A tryptophan, the only aromatic residue of the site, lay in a loop beside an exposed strand and a short helical stretch of the target, the prophage-encoded Holliday junction resolvase RusA from Deinococcus. Structures and changes in binding were computed throughout, and none was measured in the laboratory.

Target sequence: MLSLWIPGEALSLNNAYFNRRGGGRTLTPEGRAFKAHVKHLVLQERPALPARGRLALTLQFHGHWETKAGEPRRRDLSNAVKLLEDALFDALGMDDCRVRALSVTATQSDTPGMFVRLETI

Starting 71-residue minibinder: MKVFEAKVRLEASDGSTLDATLEYDPEKKEITLEVRADKASEELRRNESKLIKKAERELYRAIKKDKKENQ

Structure prediction before any mutation:
């Protein structure tokens, strides 16, 4: 099982990639820093996960997910999920196809951060 | 209080499925996403972001429609 708290707001990572002319994406300095930070936290936790089997991934994003008018921000959840998944599984050196259940919560909060749990089914 | 929901599905060429349910609870100020894959598939994984974006679009449309009808 792996359990992490990553300080910072996921929306600030929207510019983690830059689209290259002719297609493809390149990590920005911010994206590289984020992935390095995730790798550091994963190594520090010394996760004990089996080499094979089904996994369940839980993500909780805390931050400003609503506009000032109290409406959800339309476009940010999928980007935040993708970035965090990419960083996490890159840090683990693990195939994300093992994930059979994904649960994500985005909660309005003045204390930004991301909770990650990865566990066997 | 009304909770908004969108449900979407992606089927891979081998018949495997990826299902997403996206909910928004305005009282809790909380968005919840549940995604389930029935088996391992690179095709499903590559398309997960598209599935989530489709669910987000449907959810947003439902929220806007409700707002117009209750103005």
């Amino acid at each position: 099982m792996l359990s992490l708290w990553i300080p910072g707001e996921a929306l600030s990572l929207n510019n983690a990639y830059f689209n290259r002319r002719g297609g493809g994406r390149t990590l920005t300095p911010e994206g590289r820093a984020f992935k390095a930070h995730v790798k550091h936290l994963v190594l520090q936790e010394r996760p004990a996960l089996p080499a094979r089997g089904r996994l369940a991934l839980t993500l909780q994003f805390h931050g400003h997910w609503e506009t000032k008018a109290g409406e959800p921000r339309r476009r940010d959840l999928s980007n935040a999920v993708k970035l965090l998944e990419d960083a996490l599984f890159d840090a683990l050196g693990m195939d994300d196809c093992r994930v059979r259940a994904l649960s994500v919560t985005a909660t309005q909060s003045d204390t930004p951060g991301m909770f990650v749990r990865l566990e066997t089914i | 209080m009304k909770v908004f929901e969108a449900k979407v599905r992606l089927e891979a060429s081998d018949g495997s499925t990826l299902d997403a349910t996206l909910e928004y609870d305005p009282e809790k100020k909380e968005i919840t996403l549940e995604v389930r894959a029935d088996k391992a598939s690179e095709e499903l994984r590559r398309n997960e972001s598209k599935l989530i974006k489709k669910a987000e679009r449907e959810l947003y449309r439902a929220i806007k429609k409700d707002k117009k009808e209750n103005q």

The binder's third strand paired with the target's backbone from Arg100 to Gln108, while its helix ran past target Pro72, Ser78 and Glu85. Each round mutated the incumbent, the best binder so far, and was compared with it.

## Round 1

With p.Val35Ile and p.Ala40Ser, the binder likely ranked below the incumbent. On the pairing strand, Ile35 kept valine's backbone bonding and packing with target Leu102. In the following loop, Ser40 lost alanine's contact with target Cys97, possibly because a hydroxyl suited that nonpolar contact less well. Both mutations were discarded.

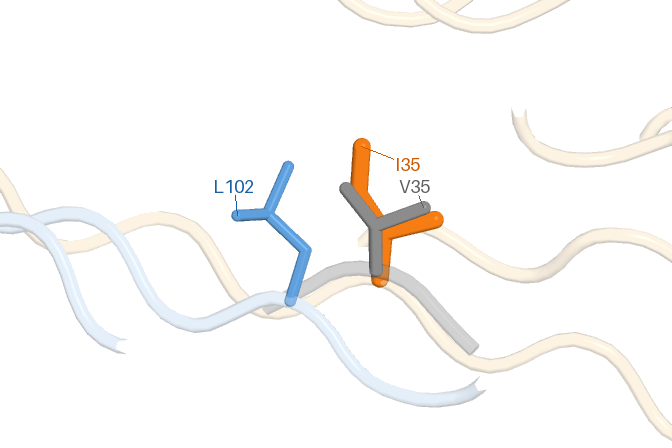
p.Val35Ile beside target Leu102, with the old side chain gray, the new one orange and target residues blue. The close-ups each come from a single predicted structure, whose polar contacts are dashed; the text counts only contacts that most of the models share.

## Round 2

Modeling suggested that, upon p.Leu33Phe and p.Lys53Glu, the binder lost affinity. Leu33 had reached from the strand to target Leu77 and Val104; the larger ring kept Val104 but exchanged Leu77 for Leu102. On the helix, Glu53 only grazed target Ser78, against which lysine had rested. Either change could have loosened the fit, and neither was kept.

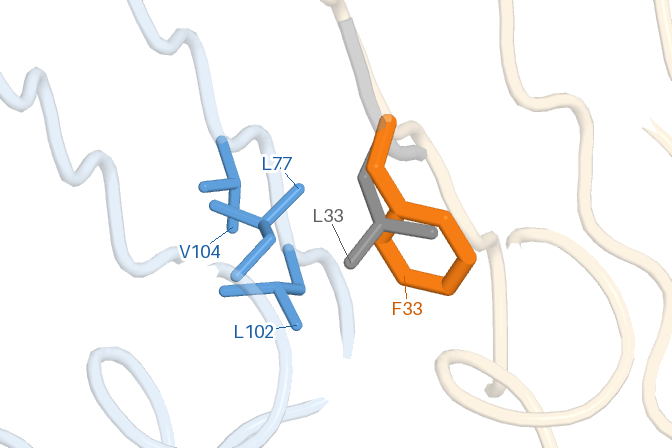
p.Leu33Phe with target Leu77, Leu102 and Val104.

## Round 3

The p.Lys29Glu, p.Leu33Glu and p.Glu34Gln variant was expected to lose much of its affinity. It could not be placed reliably on the target, so explanations rested on the old contacts. Glu29 would have replaced a salt bridge to target Glu66 with repulsion, and Glu33 would have buried a charge against target Leu77 and Val104. Gln34 could in principle still have hydrogen-bonded to target Ser103. The incumbent stood.

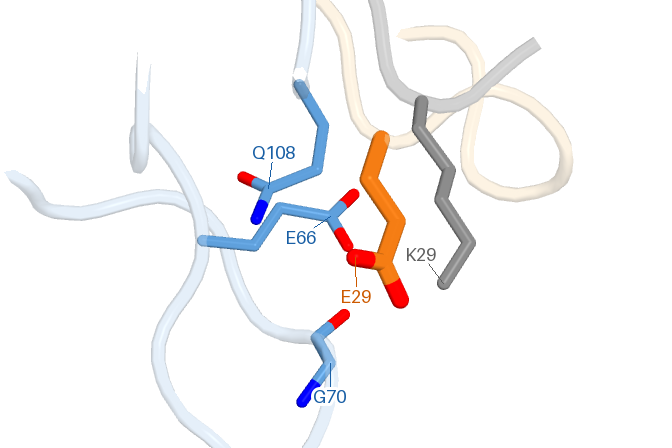
p.Lys29Glu laid onto the earlier pose, near target Glu66, Gly70 and Gln108.

## Round 4

Predicted binding under p.Ala37Leu, p.Glu48Gln and p.Tyr60Phe was essentially preserved. Leu37 maintained the strand's contacts with target Arg100. On the helix, Gln48 removed a negative charge near target Glu85, and Phe60 extended its packing from target Arg74 to Pro72 and Arg73. These seemingly helpful changes brought no net gain and were not adopted.

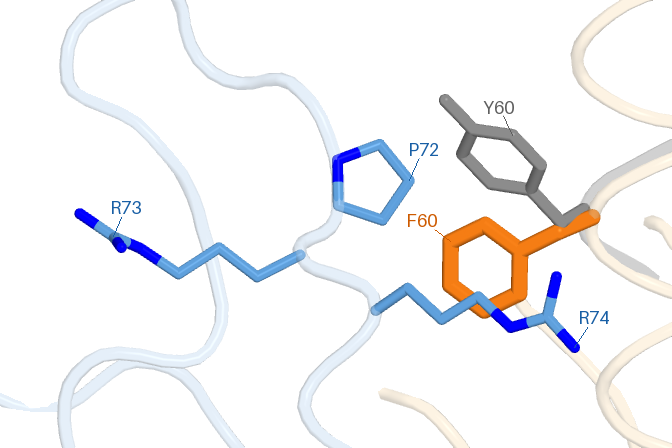
p.Tyr60Phe with target Pro72, Arg73 and Arg74.

## Round 5

For p.Tyr24Leu, p.Arg36Val and p.Ile52Leu, the computed effect on binding was strongly unfavorable. Leu24, on the second strand, still touched target Pro72 but lacked the hydroxyl that had bonded to Glu66 and the Gly70 backbone. Val36 gave up arginine's hydrogen bond to the target's Leu102 backbone. Leu52 added packing on target Val81, which apparently could not offset the polar losses. The set was dropped.

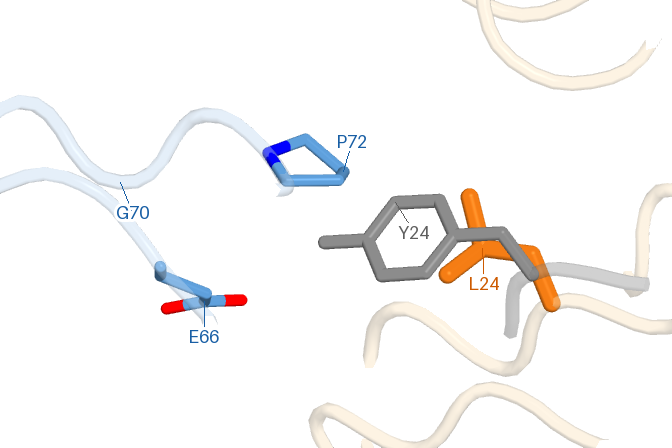
p.Tyr24Leu with target Glu66, Gly70 and Pro72.

## Round 6

With p.Lys29Phe, p.Glu30Gln and p.Glu48Lys, the binder likely ranked alongside the incumbent, which was retained. Phe29 preserved packing and backbone pairing but not the salt bridge to target Glu66, and Gln30 lost a hydrogen bond to target Thr107. Lys48 turned repulsion from target Glu85 into a salt bridge, so gains and losses may have cancelled.

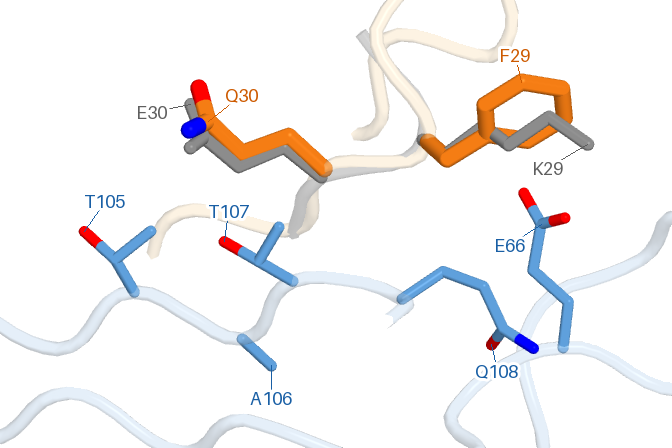
p.Lys29Phe and p.Glu30Gln with target Glu66 and Thr105 through Gln108.

## Round 7

Modeling suggested that, upon p.Leu22Lys, p.Tyr24Val and p.Ala37Arg, affinity fell sharply. Lys22, like leucine, stayed at the margin near target Leu77, and Arg37 added a hydrogen bond to the target's Val99 backbone. Val24 lost the bonds to target Glu66 and Gly70. The parallel with round 5 implicated the tyrosine, although it was never replaced alone. Nothing was carried forward.

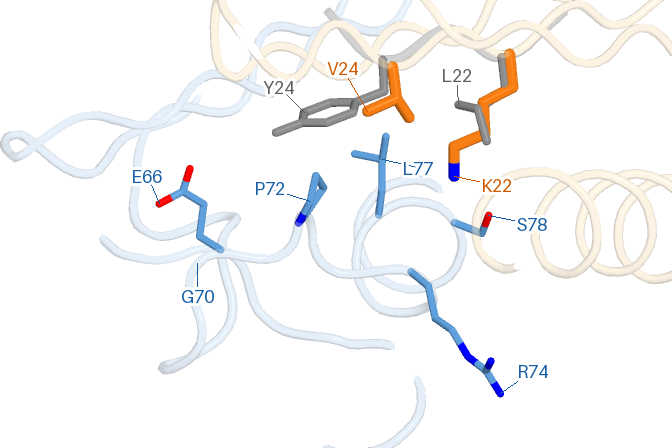
p.Tyr24Val and p.Leu22Lys near target Glu66, Gly70, Pro72, Arg74 and Leu77.

## Round 8

The p.Glu30Gln, p.Ile31Ala and p.Glu56Asp variant was expected to bind far more weakly and was set aside. Gln30 kept its contacts this time, and Ala31 remained paired with target Ala106 while touching Trp65. On the helix, Glu56 had bonded to the backbone of target Leu77 and Ser78 and to the serine side chain. Aspartate, one methylene shorter, reached none of these, a plausible cause alongside the lost bulk at position 31.

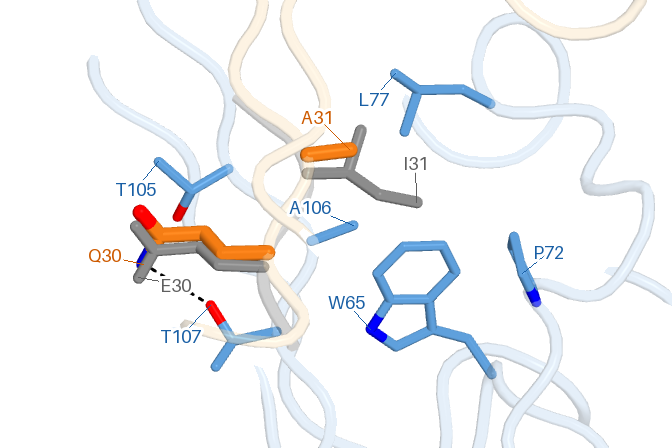
p.Ile31Ala and p.Glu30Gln with target Trp65, Pro72, Leu77 and Thr105 through Thr107.

## Round 9

Predicted binding under p.Glu48Phe and p.Ile52Lys was severely impaired. Phe48 packed against target Val81, Leu102 and Val104, while Lys52 shifted from target Ser78 to Leu77. Binder Leu33 and Val35 lost their packing on Val104 and Leu102, suggesting that the ring had displaced existing contacts. The pair was discarded.

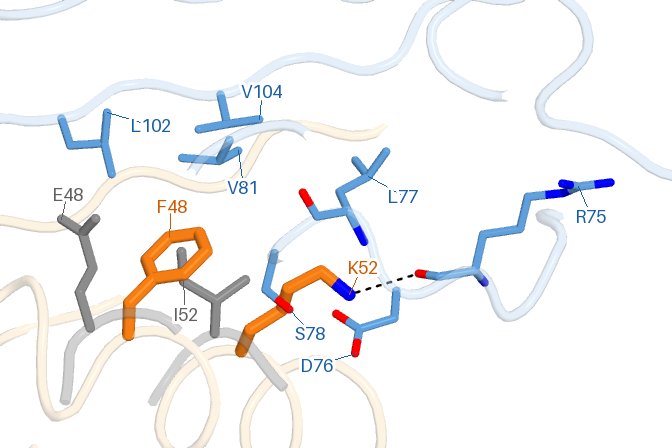
p.Glu48Phe and p.Ile52Lys with target Leu77, Ser78, Val81, Leu102 and Val104.

## Round 10

For p.Lys29His and p.Lys53Arg, the computed effect on binding was favorable, and the variant became the incumbent. His29 replaced the salt bridge to target Glu66 with a hydrogen bond and stayed paired with Gln108. Arg53 made only glancing contact with target Ser78. Binder Ile31 now packed against target Trp65, Pro72 and Ala106; this closer nonpolar fit may have explained the gain, but could not be assigned to either mutation.

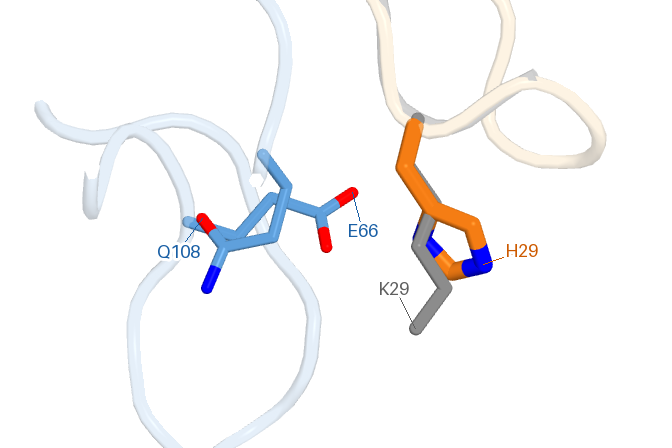
p.Lys29His with target Glu66 and Gln108.

## Round 11

With p.His29Tyr, p.Arg45Ala and p.Ile63Met, the binder likely ranked below the new incumbent. Tyr29 lost the hydrogen bond to target Glu66. On the helix, Ala45 kept contact with target Cys97 but forfeited the salt bridges to Glu85 and Asp96, leaving that acidic patch without its partner. Met63 added packing on target Glu71, apparently too little to compensate. None was kept.

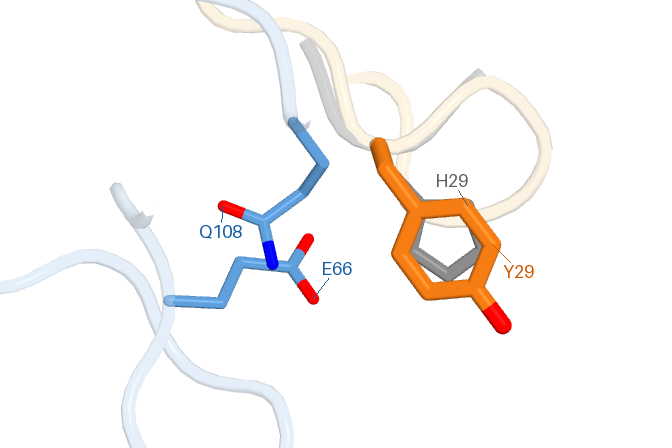
p.His29Tyr with target Glu66 and Gln108.

## Round 12

Modeling suggested that, upon p.Leu33Glu and p.Arg45Pro, the binder lost much of its affinity. As in round 3, which shared Glu33, no dependable binding arrangement emerged, consistent with a charge being unwelcome beside target Leu77 and Val104. Proline would also have removed the pairing with target Glu85 and Asp96 and might have distorted the helix. The incumbent remained.

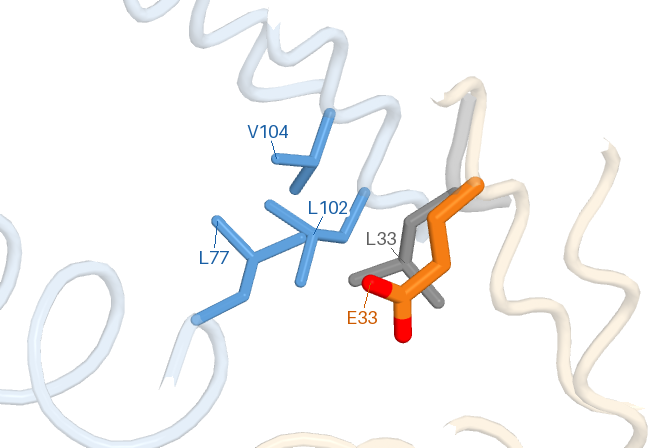
p.Leu33Glu with target Leu77, Leu102 and Val104.

## Round 13

The p.Glu30Gln, p.Arg45Lys and p.Lys67Arg variant was expected to gain affinity and became the incumbent. Gln30 packed on target Thr105 while bonding to Thr107. Lys45 kept the salt bridge to target Glu85, though not to Asp96. Near the helix end, Arg67 added packing to the existing salt bridge with target Glu71. The extra packing may have helped, but no mutation was tested alone.

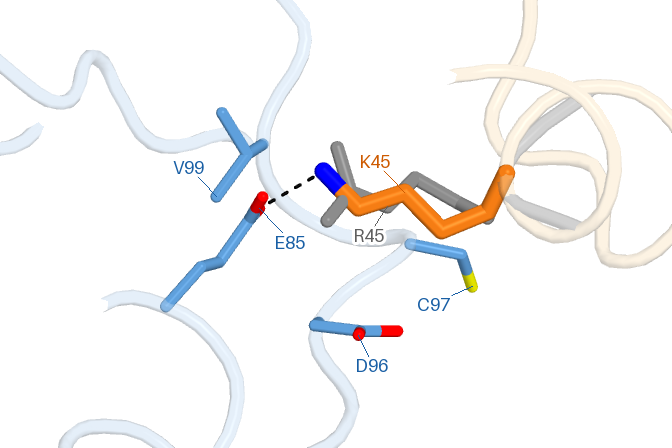
p.Arg45Lys with target Glu85, Asp96, Cys97 and Val99.

## Round 14

Predicted binding under p.Ala40Arg and p.Arg67Leu was greatly impaired. Arg40 gained a salt bridge to target Glu85 and hydrogen bonds to the Asp96 and Val99 backbone. Leu67, however, lost the salt bridge to target Glu71, and binder Ile31 came away from target Pro72 and Ala106. New bonds at one end seemingly did not repay loosening at the other, and both mutations were dropped.

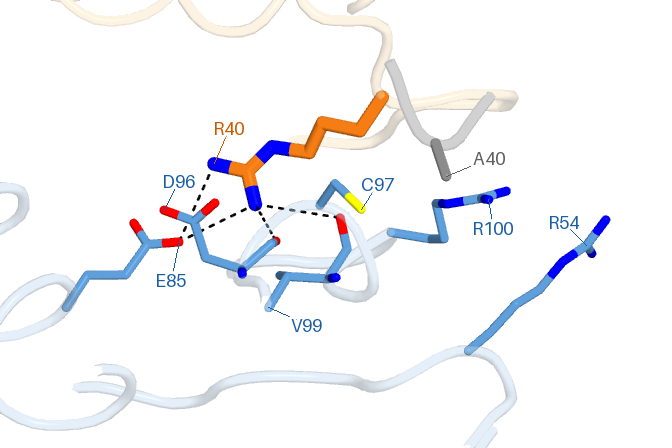
p.Ala40Arg with target Glu85, Asp96, Cys97, Val99 and Arg100.

## Round 15

For p.Ala37Leu, p.Ala40Asp and p.Glu56Gln, the computed effect on binding was about neutral, leaving the incumbent in place. Leu37 packed on target Arg100, and Asp40 traded its Cys97 contact for a salt bridge to that arginine. Gln56 bonded to the backbone of target Arg75 and Leu77 but no longer to Ser78. Its contrast with aspartate suggested that reach mattered more than charge here. Binder Ile31 loosened as in round 14, so that change alone did not dictate the outcome.

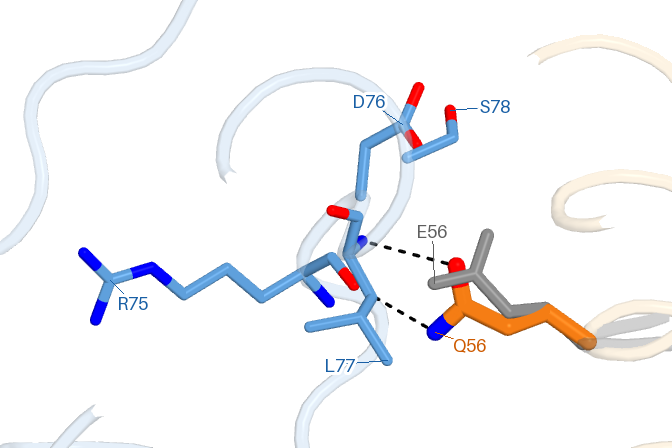
p.Glu56Gln with target Arg75, Asp76, Leu77 and Ser78.

## Round 16

With p.Ala37Pro and p.Ala40Val, the binder likely ranked far below the incumbent. Proline has no backbone amide hydrogen, and Pro37 lost the pairing with target Arg100 that alanine, leucine and arginine had all supported. Binder Asp38 also lost its bond to Arg100, while Val40 moved there from target Cys97. The end of the paired strand had probably frayed, and the variant was abandoned.

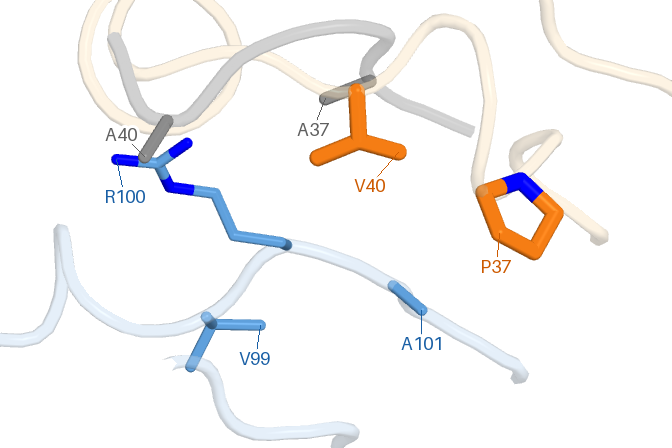
p.Ala40Val and p.Ala37Pro near target Val99, Arg100 and Ala101, with the old binder laid onto the new pose.

## Round 17

Modeling suggested that, upon p.Ile31Met and p.Ile52Leu, affinity declined. Met31 kept its backbone pairing and reached target Leu77, but stopped packing on Trp65 and Ala106, while binder Leu33 lost Leu77. Leu52 rested on target Ser78 as before. Branched isoleucine may have filled the space at position 31 better than flexible methionine. Neither mutation was retained.

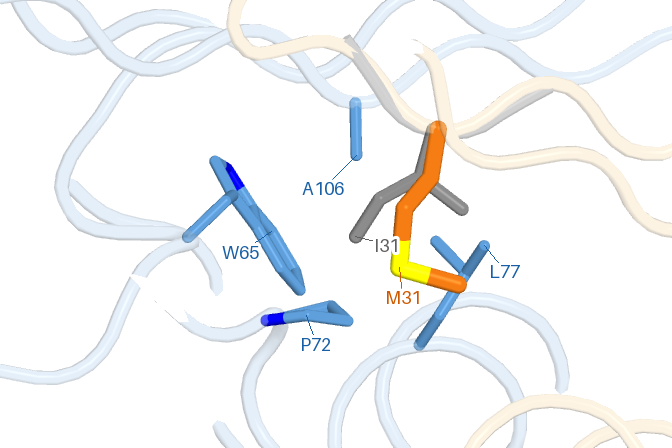
p.Ile31Met with target Trp65, Pro72, Leu77 and Ala106.

## Round 18

The p.Lys39Asn, p.Glu48Leu and p.Ile52Asp variant was expected to bind much more weakly and was discarded. In the loop, Asn39 gained a backbone bond to target Arg100. Leu48 packed on target Ser78 and Val81, and Asp52 added hydrogen bonds to Ser78. Yet binder Leu33 lost its packing on target Leu77 and Val104. As in round 9, a nonpolar residue at 48 combined with a charge at 52 appeared to disturb the strand's fit.

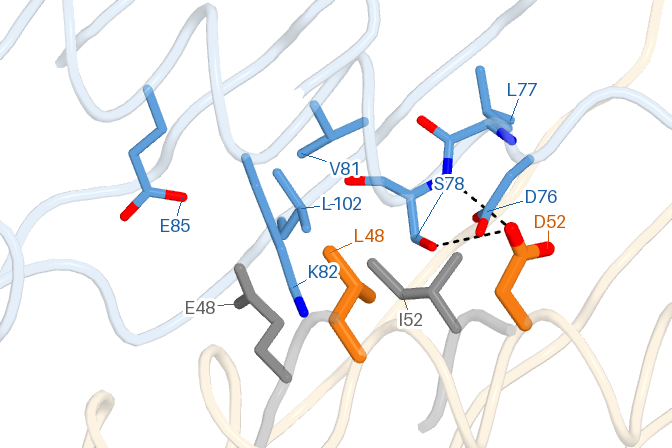
p.Glu48Leu and p.Ile52Asp with target Leu77, Ser78, Val81, Lys82 and Glu85.

## Final design and site preferences

The best design came from round 13 and carried p.Lys29His, p.Glu30Gln, p.Arg45Lys, p.Lys53Arg and p.Lys67Arg. It was predicted to bind better than the starting design, with a confidently modeled interface.

Final sequence: MKVFEAKVRLEASDGSTLDATLEYDPEKHQITLEVRADKASEELKRNESKLIRKAERELYRAIKKDRKENQ

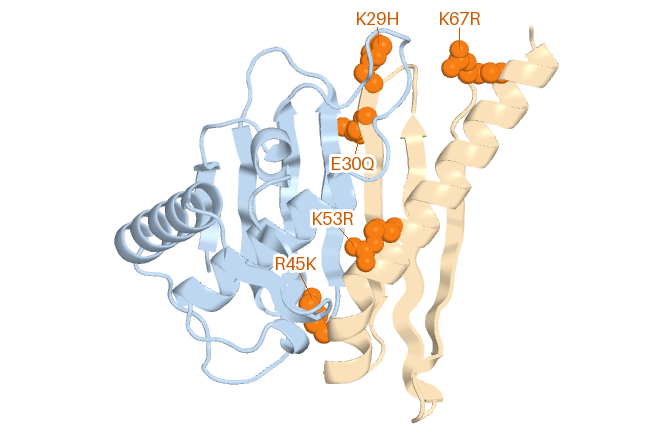
The final complex, with the target pale blue, the binder pale orange and side chains differing from the start as orange spheres.

The predictions favored a binder strand paired with the target from Arg100 to Gln108, presenting branched nonpolar side chains: Ile31 toward target Trp65, Pro72 and Ala106, Leu33 toward Leu77 and Val104, and Val35 toward Leu102. Around these, they favored hydrogen-bonding rings at binder positions 24 and 29 for target Glu66, and glutamate or glutamine at 56 to reach the target backbone near Leu77. Positive charges at binder positions 45 and 67 suited target Glu85 and Glu71.

The predictions disfavored variants with a charge at binder position 33, proline at 37 or 45, a shortened side chain at 56, an aliphatic residue at 24, or a nonpolar 48 paired with a charged 52. Because mutations always came in groups, these preferences remained inferences, and added contacts were no guarantee of better predicted binding.